Side-chain changes in a minibinder against a Bacillus β-propeller

A tyrosine was the only aromatic residue at the binding site, among strands and loops rich in valine, isoleucine and threonine. The target was a YNCE-like beta-propeller domain-containing protein from the Bacillus cereus group, possibly a single domain of it, and the design was a 93-residue minibinder. All structures and effects on binding were computed, and none was measured.

Target sequence: MFTLDGTRAYVTNQNSNTVSVINTATNAVINTINVGTEPVGIDITPGGNLIYVVNKVSNNVSVINVATNTVIDTISVGLSPDQVTIIPDGTRAYVTNQASNTVSVIDIATNTVITNVPVGVAPTGIATGTICE

Starting binder: SPRPYTLTVIVQRRPLAEDPVLEALGLPPAMDLLIREVPADPDDDSPPPAAEIEPDPDDPDAVLLRFVDPDGEERVVRISKDEFLAIARRAAR

Co-folded model of the target and the binder:
Amino acid sequence: MFTLDGTRAYVTNQNSNTVSVINTATNAVINTINVGTEPVGIDITPGGNLIYVVNKVSNNVSVINVATNTVIDTISVGLSPDQVTIIPDGTRAYVTNQASNTVSVIDIATNTVITNVPVGVAPTGIATGTICE
Amino acid sequence: SPRPYTLTVIVQRRPLAEDPVLEALGLPPAMDLLIREVPADPDDDSPPPAAEIEPDPDDPDAVLLRFVDPDGEERVVRISKDEFLAIARRAAR
């Protein structure tokens, strides 16, 4: 996953429970961030200031401040979460809970789960976009 | 003027039913499609409605998303296949 200006890449390391920060000009790891257990899904806010990392085994989401490369919040979600997508207006994040057959809806301003949406069996991939009629 | 919507596409790993429209598009055959009007009411925490995808009989390059809004009214949103695929392929990656 890349920052909006393309200068950094954030890579989840599932077996070490970290996120590596890579300088895209040098291809060097410049930071390693401890997150929850088994990080898998990752997305960035449209403003480029926050990164949401899904921790599949710890059933939570780590919120990373891009300016500091530190975890500033941890959000409990459903069971065995897999992927995260942030809607284009930056107000909500959606997390698939594979073992709960739900999607957690997170309010980005408060970093709280505001509802869990029932979906089909074992949801995995998720994406959002704006469409016009 | 057209009203923008947020479309959320979720891939099901073990589908109970397969959607022939999704298969014809080269996509995983079972997806949940959630749709809501933008801008969302920030105080509204209700789940976004689920949509069904249908072919557009009048335009082979478009698809229809049919859902029931929170007021109970049936809505149909028409989008291009390319616009739908741009989102759905990210969900399927």
């Amino acid at each position: 996953m890349f920052t909006l200006d393309g200068t950094r890449a954030y890579v989840t390391n599932q077996n070490s429970n970290t996120v590596s920060v890579i300088n895209t000009a040098t291809n060097a790891v410049i930071n390693t961030i401890n997150v929850g257990t088994e990080p898998v899904g990752i997305d960035i806010t449209p403003g480029g200031n926050l990164i949401y990392v899904v921790n599949k085994v710890s059933n939570n989401v780590s919120v990373i401040n891009v300016a500091t490369n530190t975890v500033i919040d941890t959000i409990s979600v459903g069971l065995s979460p897999d992927q995260v997508t942030i809607i284009p207006d930056g107000t909500r994040a959606y997390v698939t809970n594979q073992a709960s057959n739900t999607v957690s809806v997170i309010d980005i301003a408060t970093n709280t789960v505001i509802t869990n949406v029932p979906v089909g069996v074992a949801p995995t991939g998720i994406a959002t976009g704006t469409i016009c009629e | 003027s057209p009203r923008p919507y947020t479309l959320t596409v979720i891939v099901q790993r073990r589908p109970l039913a397969e959607d022939p429209v999704l298969e014809a598009l080269g996509l995983p055959p079972a997806m949940d499609l959630l749709i809501r009007e933008v801008p969302a009411d920030p105080d509204d925490d209700s789940p976004p409605p689920a949509a069904e995808i249908e072919p557009d009989p009048d335009d082979p390059d478009a698809v229809l998303l049919r859902f029931v809004d929170p007021d109970g009214e049936e809505r149909v949103v028409r989008i291009s296949k390319d616009e739908f695929l741009a989102i759905a392929r990210r969900a399927a990656r």

The binder's first strand paired with the target's backbone from V121 to I131, while its second helix lay over target I126 to C132. Each mutant was made from, and compared with, the best design so far, called the working design.

1. Y5Q replaced a tyrosine in the binder's first strand that packed against target I131 and paired with its backbone. The change was predicted to be strongly destabilizing for binding. No reliable complex emerged. Glutamine can make the same backbone bond, so the likelier loss was the ring's broad nonpolar surface.

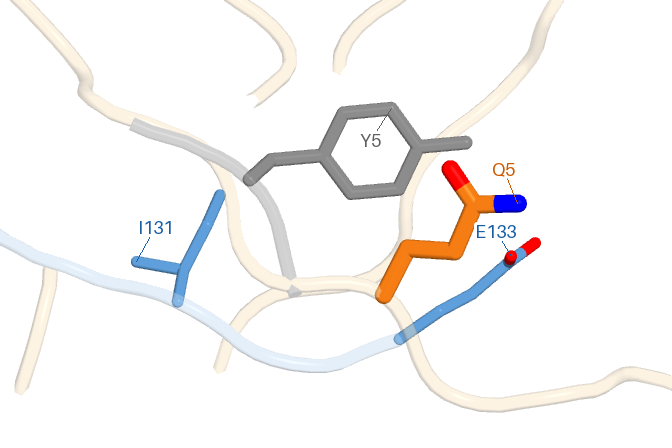
Y5Q, laid onto the earlier design's pose, near target I131 and E133, with the old side chain gray, the new one orange and target residues blue. In every panel, a dashed line is a polar contact in that particular model; the discussion ignores those that don't recur across predictions.

2. L7H and R78K came together. Binder L7, in the first strand, paired with target G129 and packed against I131, while R78, in the fifth, grazed target C132 and E133. The pair was expected to weaken binding greatly, and the binder could not be placed with confidence. A polar histidine beside I131 was the more plausible cause, though it was not tested alone.

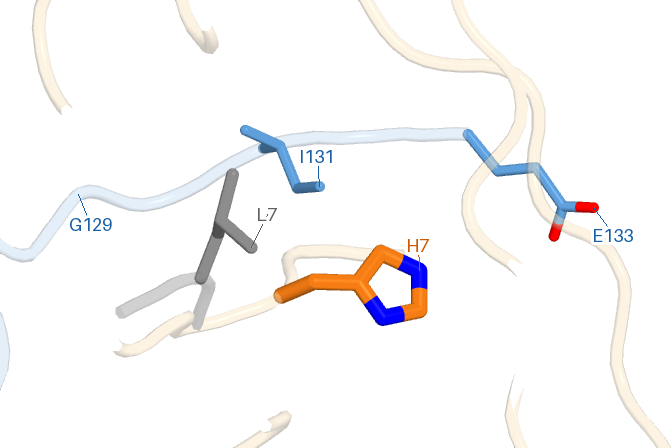
L7H, laid onto the earlier design's pose, near target G129, I131 and E133.

3. R13P altered the end of the binder's first strand, where arginine hydrogen-bonded to target Q98, paired with the backbone of V121 and A122, and packed against A122 and T124. The mutant looked like a worse binder in prediction, with an uncertain pose. Proline lacks an amide hydrogen and probably interrupted the pairing, besides removing the long side chain.

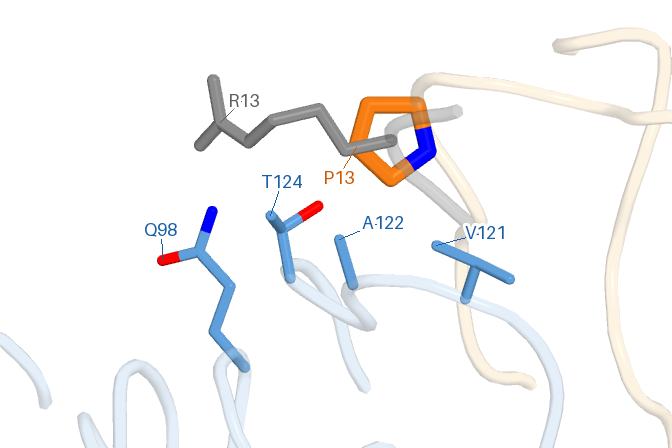
R13P near target Q98, V121, A122 and T124.

4. V76M was combined with R90P. Binder V76, in the fifth strand, only brushed target E133; R90, in the second helix, packed against target A127 and hydrogen-bonded to the T128 backbone. The changes seemed to hurt predicted binding and left no dependable pose. Proline may have distorted the helix, although the methionine could have contributed.

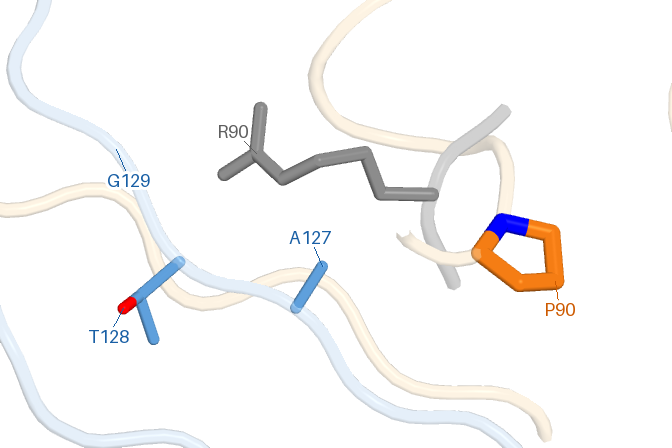
R90P, laid onto the earlier design's pose, near target A127, T128 and G129.

5. Q12L and D32V changed the binder's first and second strands. Q12 had rested on target G120, while D32 had packed against target V119 and hydrogen-bonded to the G120 backbone. What followed was a predicted enhancement of binding, and this became the working design. L12 touched target V119, G120 and P123, and V32 kept V119 without the hydrogen bond; binder L16 lost target V121. Nonpolar side chains probably suited this nonpolar loop, but their shares could not be separated.

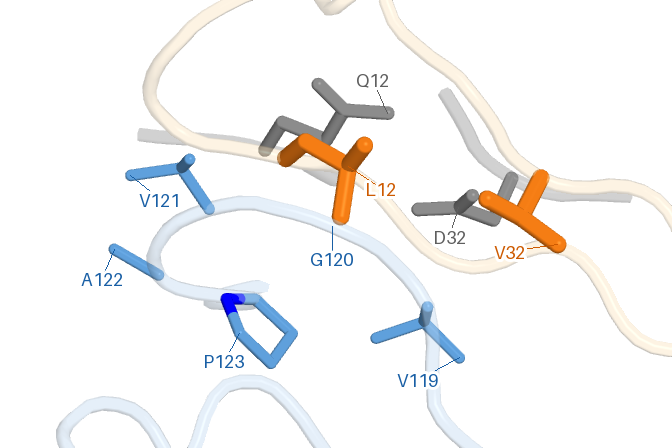
Q12L and D32V beside the target loop from V119 to P123.

6. I10V removed a methyl group from a first-strand binder residue packed against target V103 and I126. It was predicted to stabilize binding and was carried forward. Valine kept both partners. Binder L34 gained target V117, while binder E83 lost its hydrogen bond to the target's C132 backbone. The smaller residue may have let the strand settle, though the contacts gave no clear explanation.

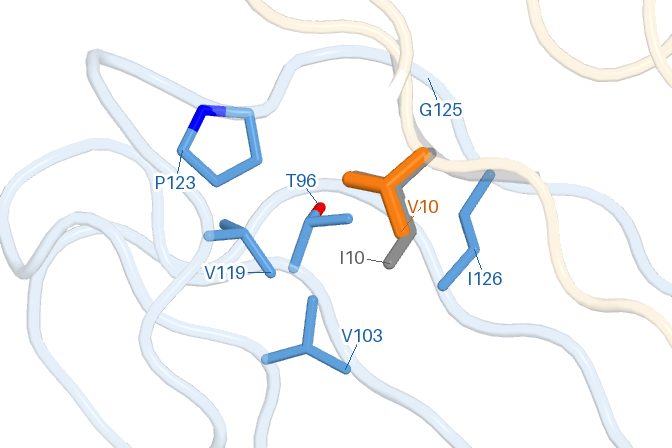
I10V among target V103, V119, P123 and I126.

7. T6K, L16A and I87H were made together. Binder T6, in the first strand, packed against the target's I87, and loop residue L16 had no steady contact. The binder's own I87, in the second helix, covered target A127, T128 and G129. The combination was expected to weaken binding severely and gave no trustworthy complex. Histidine may have fitted that stretch of small residues poorly, but no change was isolated.

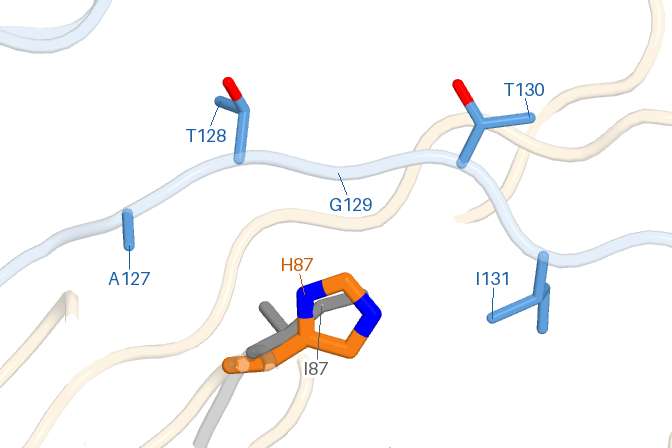
I87H near the target strand from A127 to I131.

8. T6E and I87L returned to the binder threonine against target I87 and the binder isoleucine over target A127 to G129. In the model, this mutant looked like a poorer binder than the working design. Yet L87 kept the same partners, and E6 retained target I87, reached T128 and hydrogen-bonded to Y94. The contacts did not explain the decline; losing the β-branched threonine, which favors strands, was one possibility.

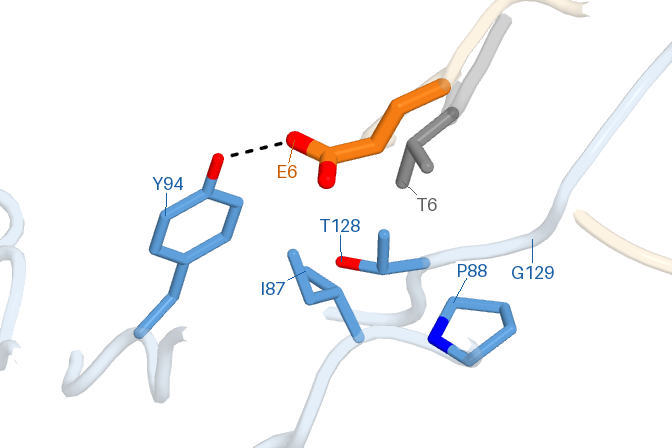
T6E near target I87, P88, Y94 and T128.

9. R36K, I87W and R90N formed the next mutant. Binder R36, in the second strand, lay near the like charge of target R92, while binder I87 and R90 held the second helix against target A127 and its neighbors. The changes seemed to hurt predicted binding badly, and the pose became unreliable. Tryptophan may have been too bulky there, although the other changes could not be excluded.

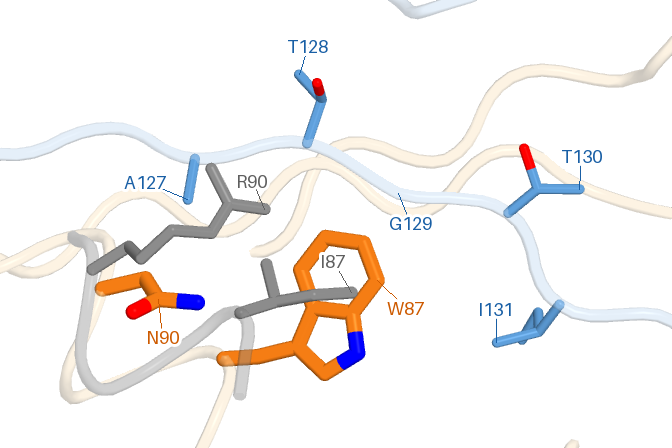
I87W and R90N near the target strand from A127 to I131.

10. L12A shortened the binder leucine that touched target V119, G120 and P123. An enhancement of binding was predicted, and alanine entered the working design. A12 touched only G120, but binder T6 gained target P88, V10 gained V119, and R14 paired with the V121 backbone. Binder R13 lost its bond to target Q98, and L34 lost V117. A small side chain apparently let the strand lie closer to the loop, so leucine's bulk had probably not been what helped in mutant 5.

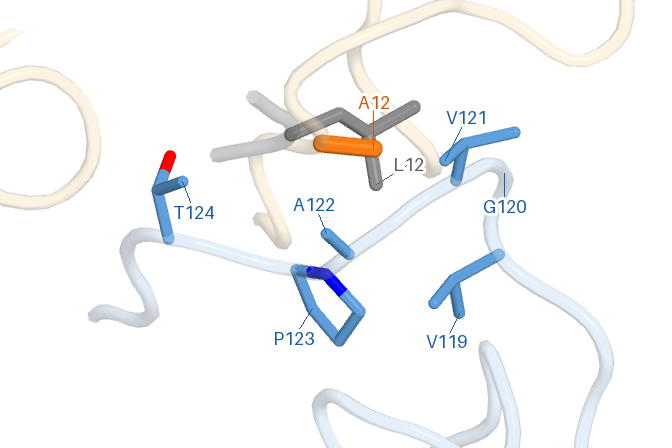
L12A beside target V119 to T124.

11. V9D placed a charge in the middle of the binder's first strand, where valine paired with the backbone of target A127. The computed effect was strongly destabilizing for binding, with no credible pose. Aspartate forms strands poorly and is costly to bury, and either property could have undermined the pairing.

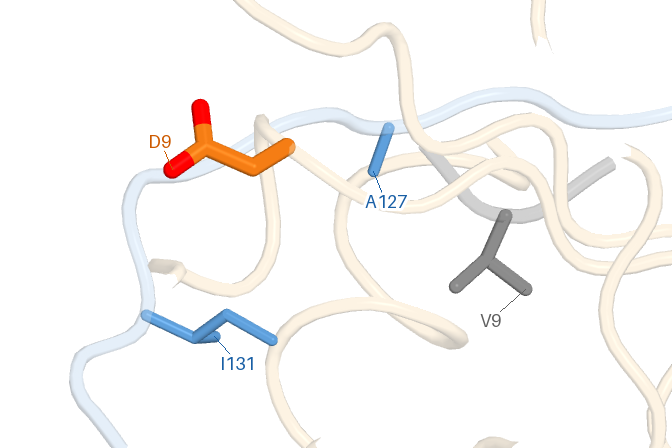
V9D, laid onto the earlier design's pose, near target A127 and I131.

12. P4A, R14E and E23D were introduced together. Binder P4, in the first strand, grazed target T130 to C132; R14, in a loop, packed and paired with target V121; E23, in the first helix, had no steady contact. The set was expected to improve binding, and all three changes were kept. The contacts stayed the same, even with the charge reversed at position 14, and left the gain unexplained.

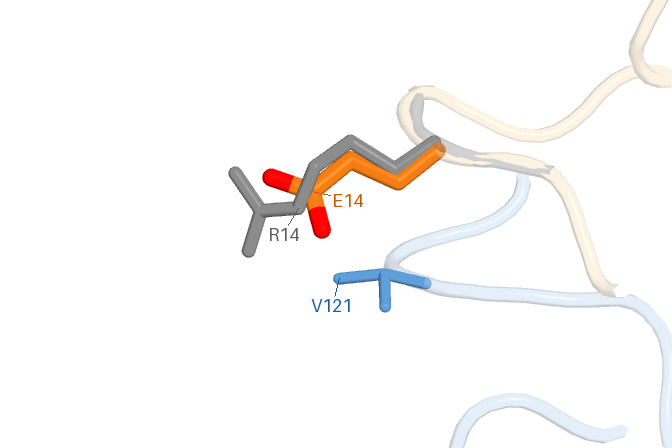
R14E beside target V121.

13. V21P, D45P and K81A followed. Binder V21 and K81, in the first and second helices, had no steady target contact, and loop residue D45 skimmed target R92 and I114. The mutant looked like a far worse binder in prediction. P45 only brushed I114, and binder S46 lost its backbone hydrogen bond to target R92, although binder R36 gained a bond to target T91. The prolines may have strained the loop or helix, and removing an acid near R92 may also have mattered.

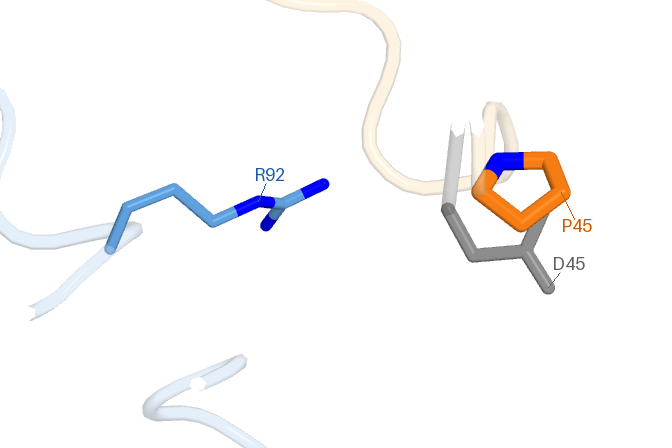
D45P near target R92.

14. R36Y replaced the binder arginine that packed against target R92 despite their shared charge. The change seemed to hurt predicted binding. Tyrosine packed against target I87, R92 and Y94 and hydrogen-bonded to R92, and binder A40 reached target T91. However, binder S46 again lost its bond to R92. The ring may have disturbed that loop contact, outweighing any relief of repulsion.

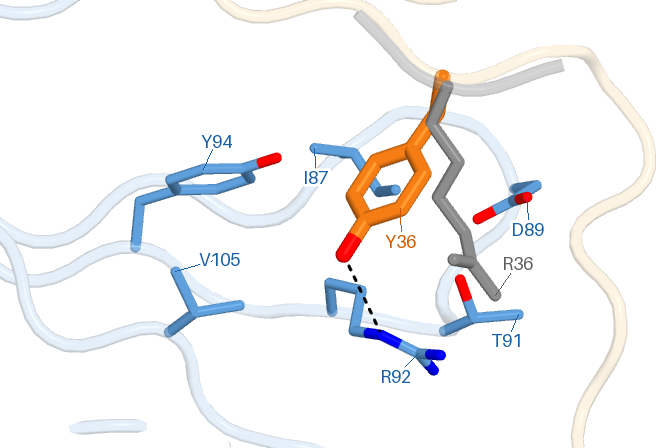
R36Y among target I87, T91, R92 and Y94.

15. A17E changed a binder loop residue with no steady target contact. No net effect on binding was predicted, and the working design stood. Glutamate also made no lasting contact, presumably because it faced solvent.

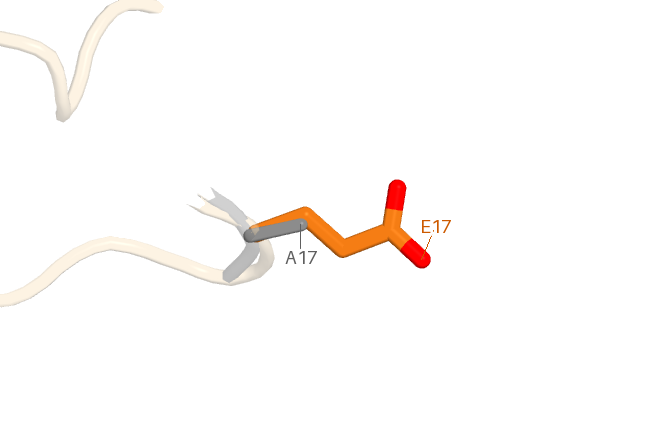
A17E, with no target residue close enough to be drawn.

16. R90L replaced the binder's helical arginine, which packed against target A127 and hydrogen-bonded to the T128 backbone. It was computed to be about neutral for binding and was not adopted. Leucine only grazed A127, so the arginine's contacts appeared dispensable. Their loss alone was therefore unlikely to explain mutants 4 and 9, whose proline and asparagine suit a helix less well.

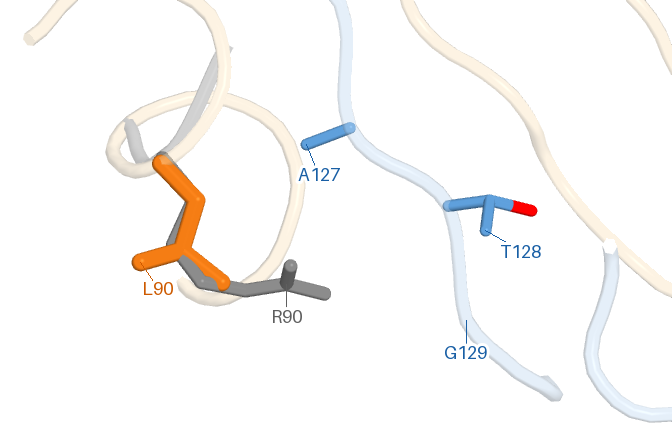
R90L near target A127, T128 and G129.

17. A17E was paired with A50T, both at binder loop positions without steady target contacts. The pair was expected to leave binding about as it was, and neither change was kept. Both new side chains stayed clear of the target, which probably accounted for the result.

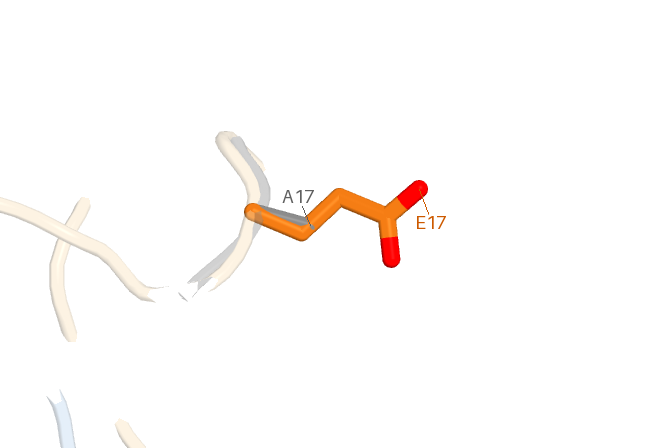
A17E in the double mutant, with no target residue close enough to be drawn.

The best design overall was mutant 12, which carried P4A, I10V, Q12A, R14E, E23D and D32V. It was predicted to bind far better than the starting design, through a confidently modelled interface.

Final binder: SPRAYTLTVVVAREPLAEDPVLDALGLPPAMVLLIREVPADPDDDSPPPAAEIEPDPDDPDAVLLRFVDPDGEERVVRISKDEFLAIARRAAR

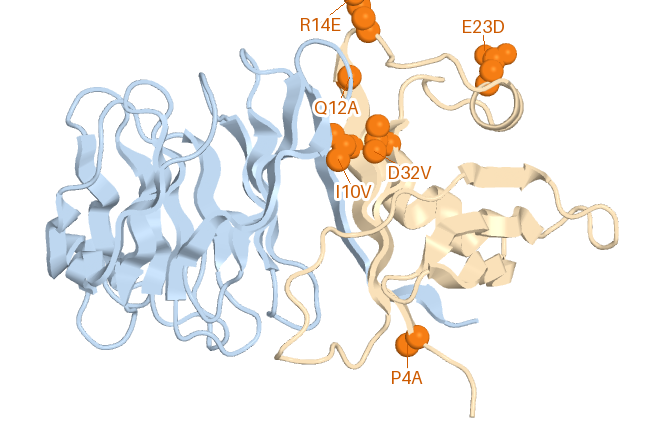
The whole final complex, with the target pale blue, the binder pale orange and side chains that differ from the start as orange spheres.

Against this target, the predictions favored an unbroken binder strand paired with the backbone from V121 to I131. Along that strand they preferred tyrosine at position 5 and, less certainly, leucine at 7, both against target I131, and a strand-forming valine at 9. Smaller nonpolar residues did better toward the target's V119 loop, with valine at binder position 10 and alanine at 12. Valine at binder position 32, threonine at 6 and isoleucine at 87, over target A127 to G129, belonged to the favored design but were never tested singly. Binder position 90 accepted arginine or leucine, and loop positions 17 and 50 tolerated the polar residues tried.

The predictions disfavored polar replacements facing target I131, aspartate or proline within the pairing stretch, and tyrosine beside target R92. Mutants with proline in a binder helix also fared poorly, though always alongside other changes. Added side-chain contacts did not reliably improve predicted binding, and the better designs appeared to depend more on a closely seated backbone.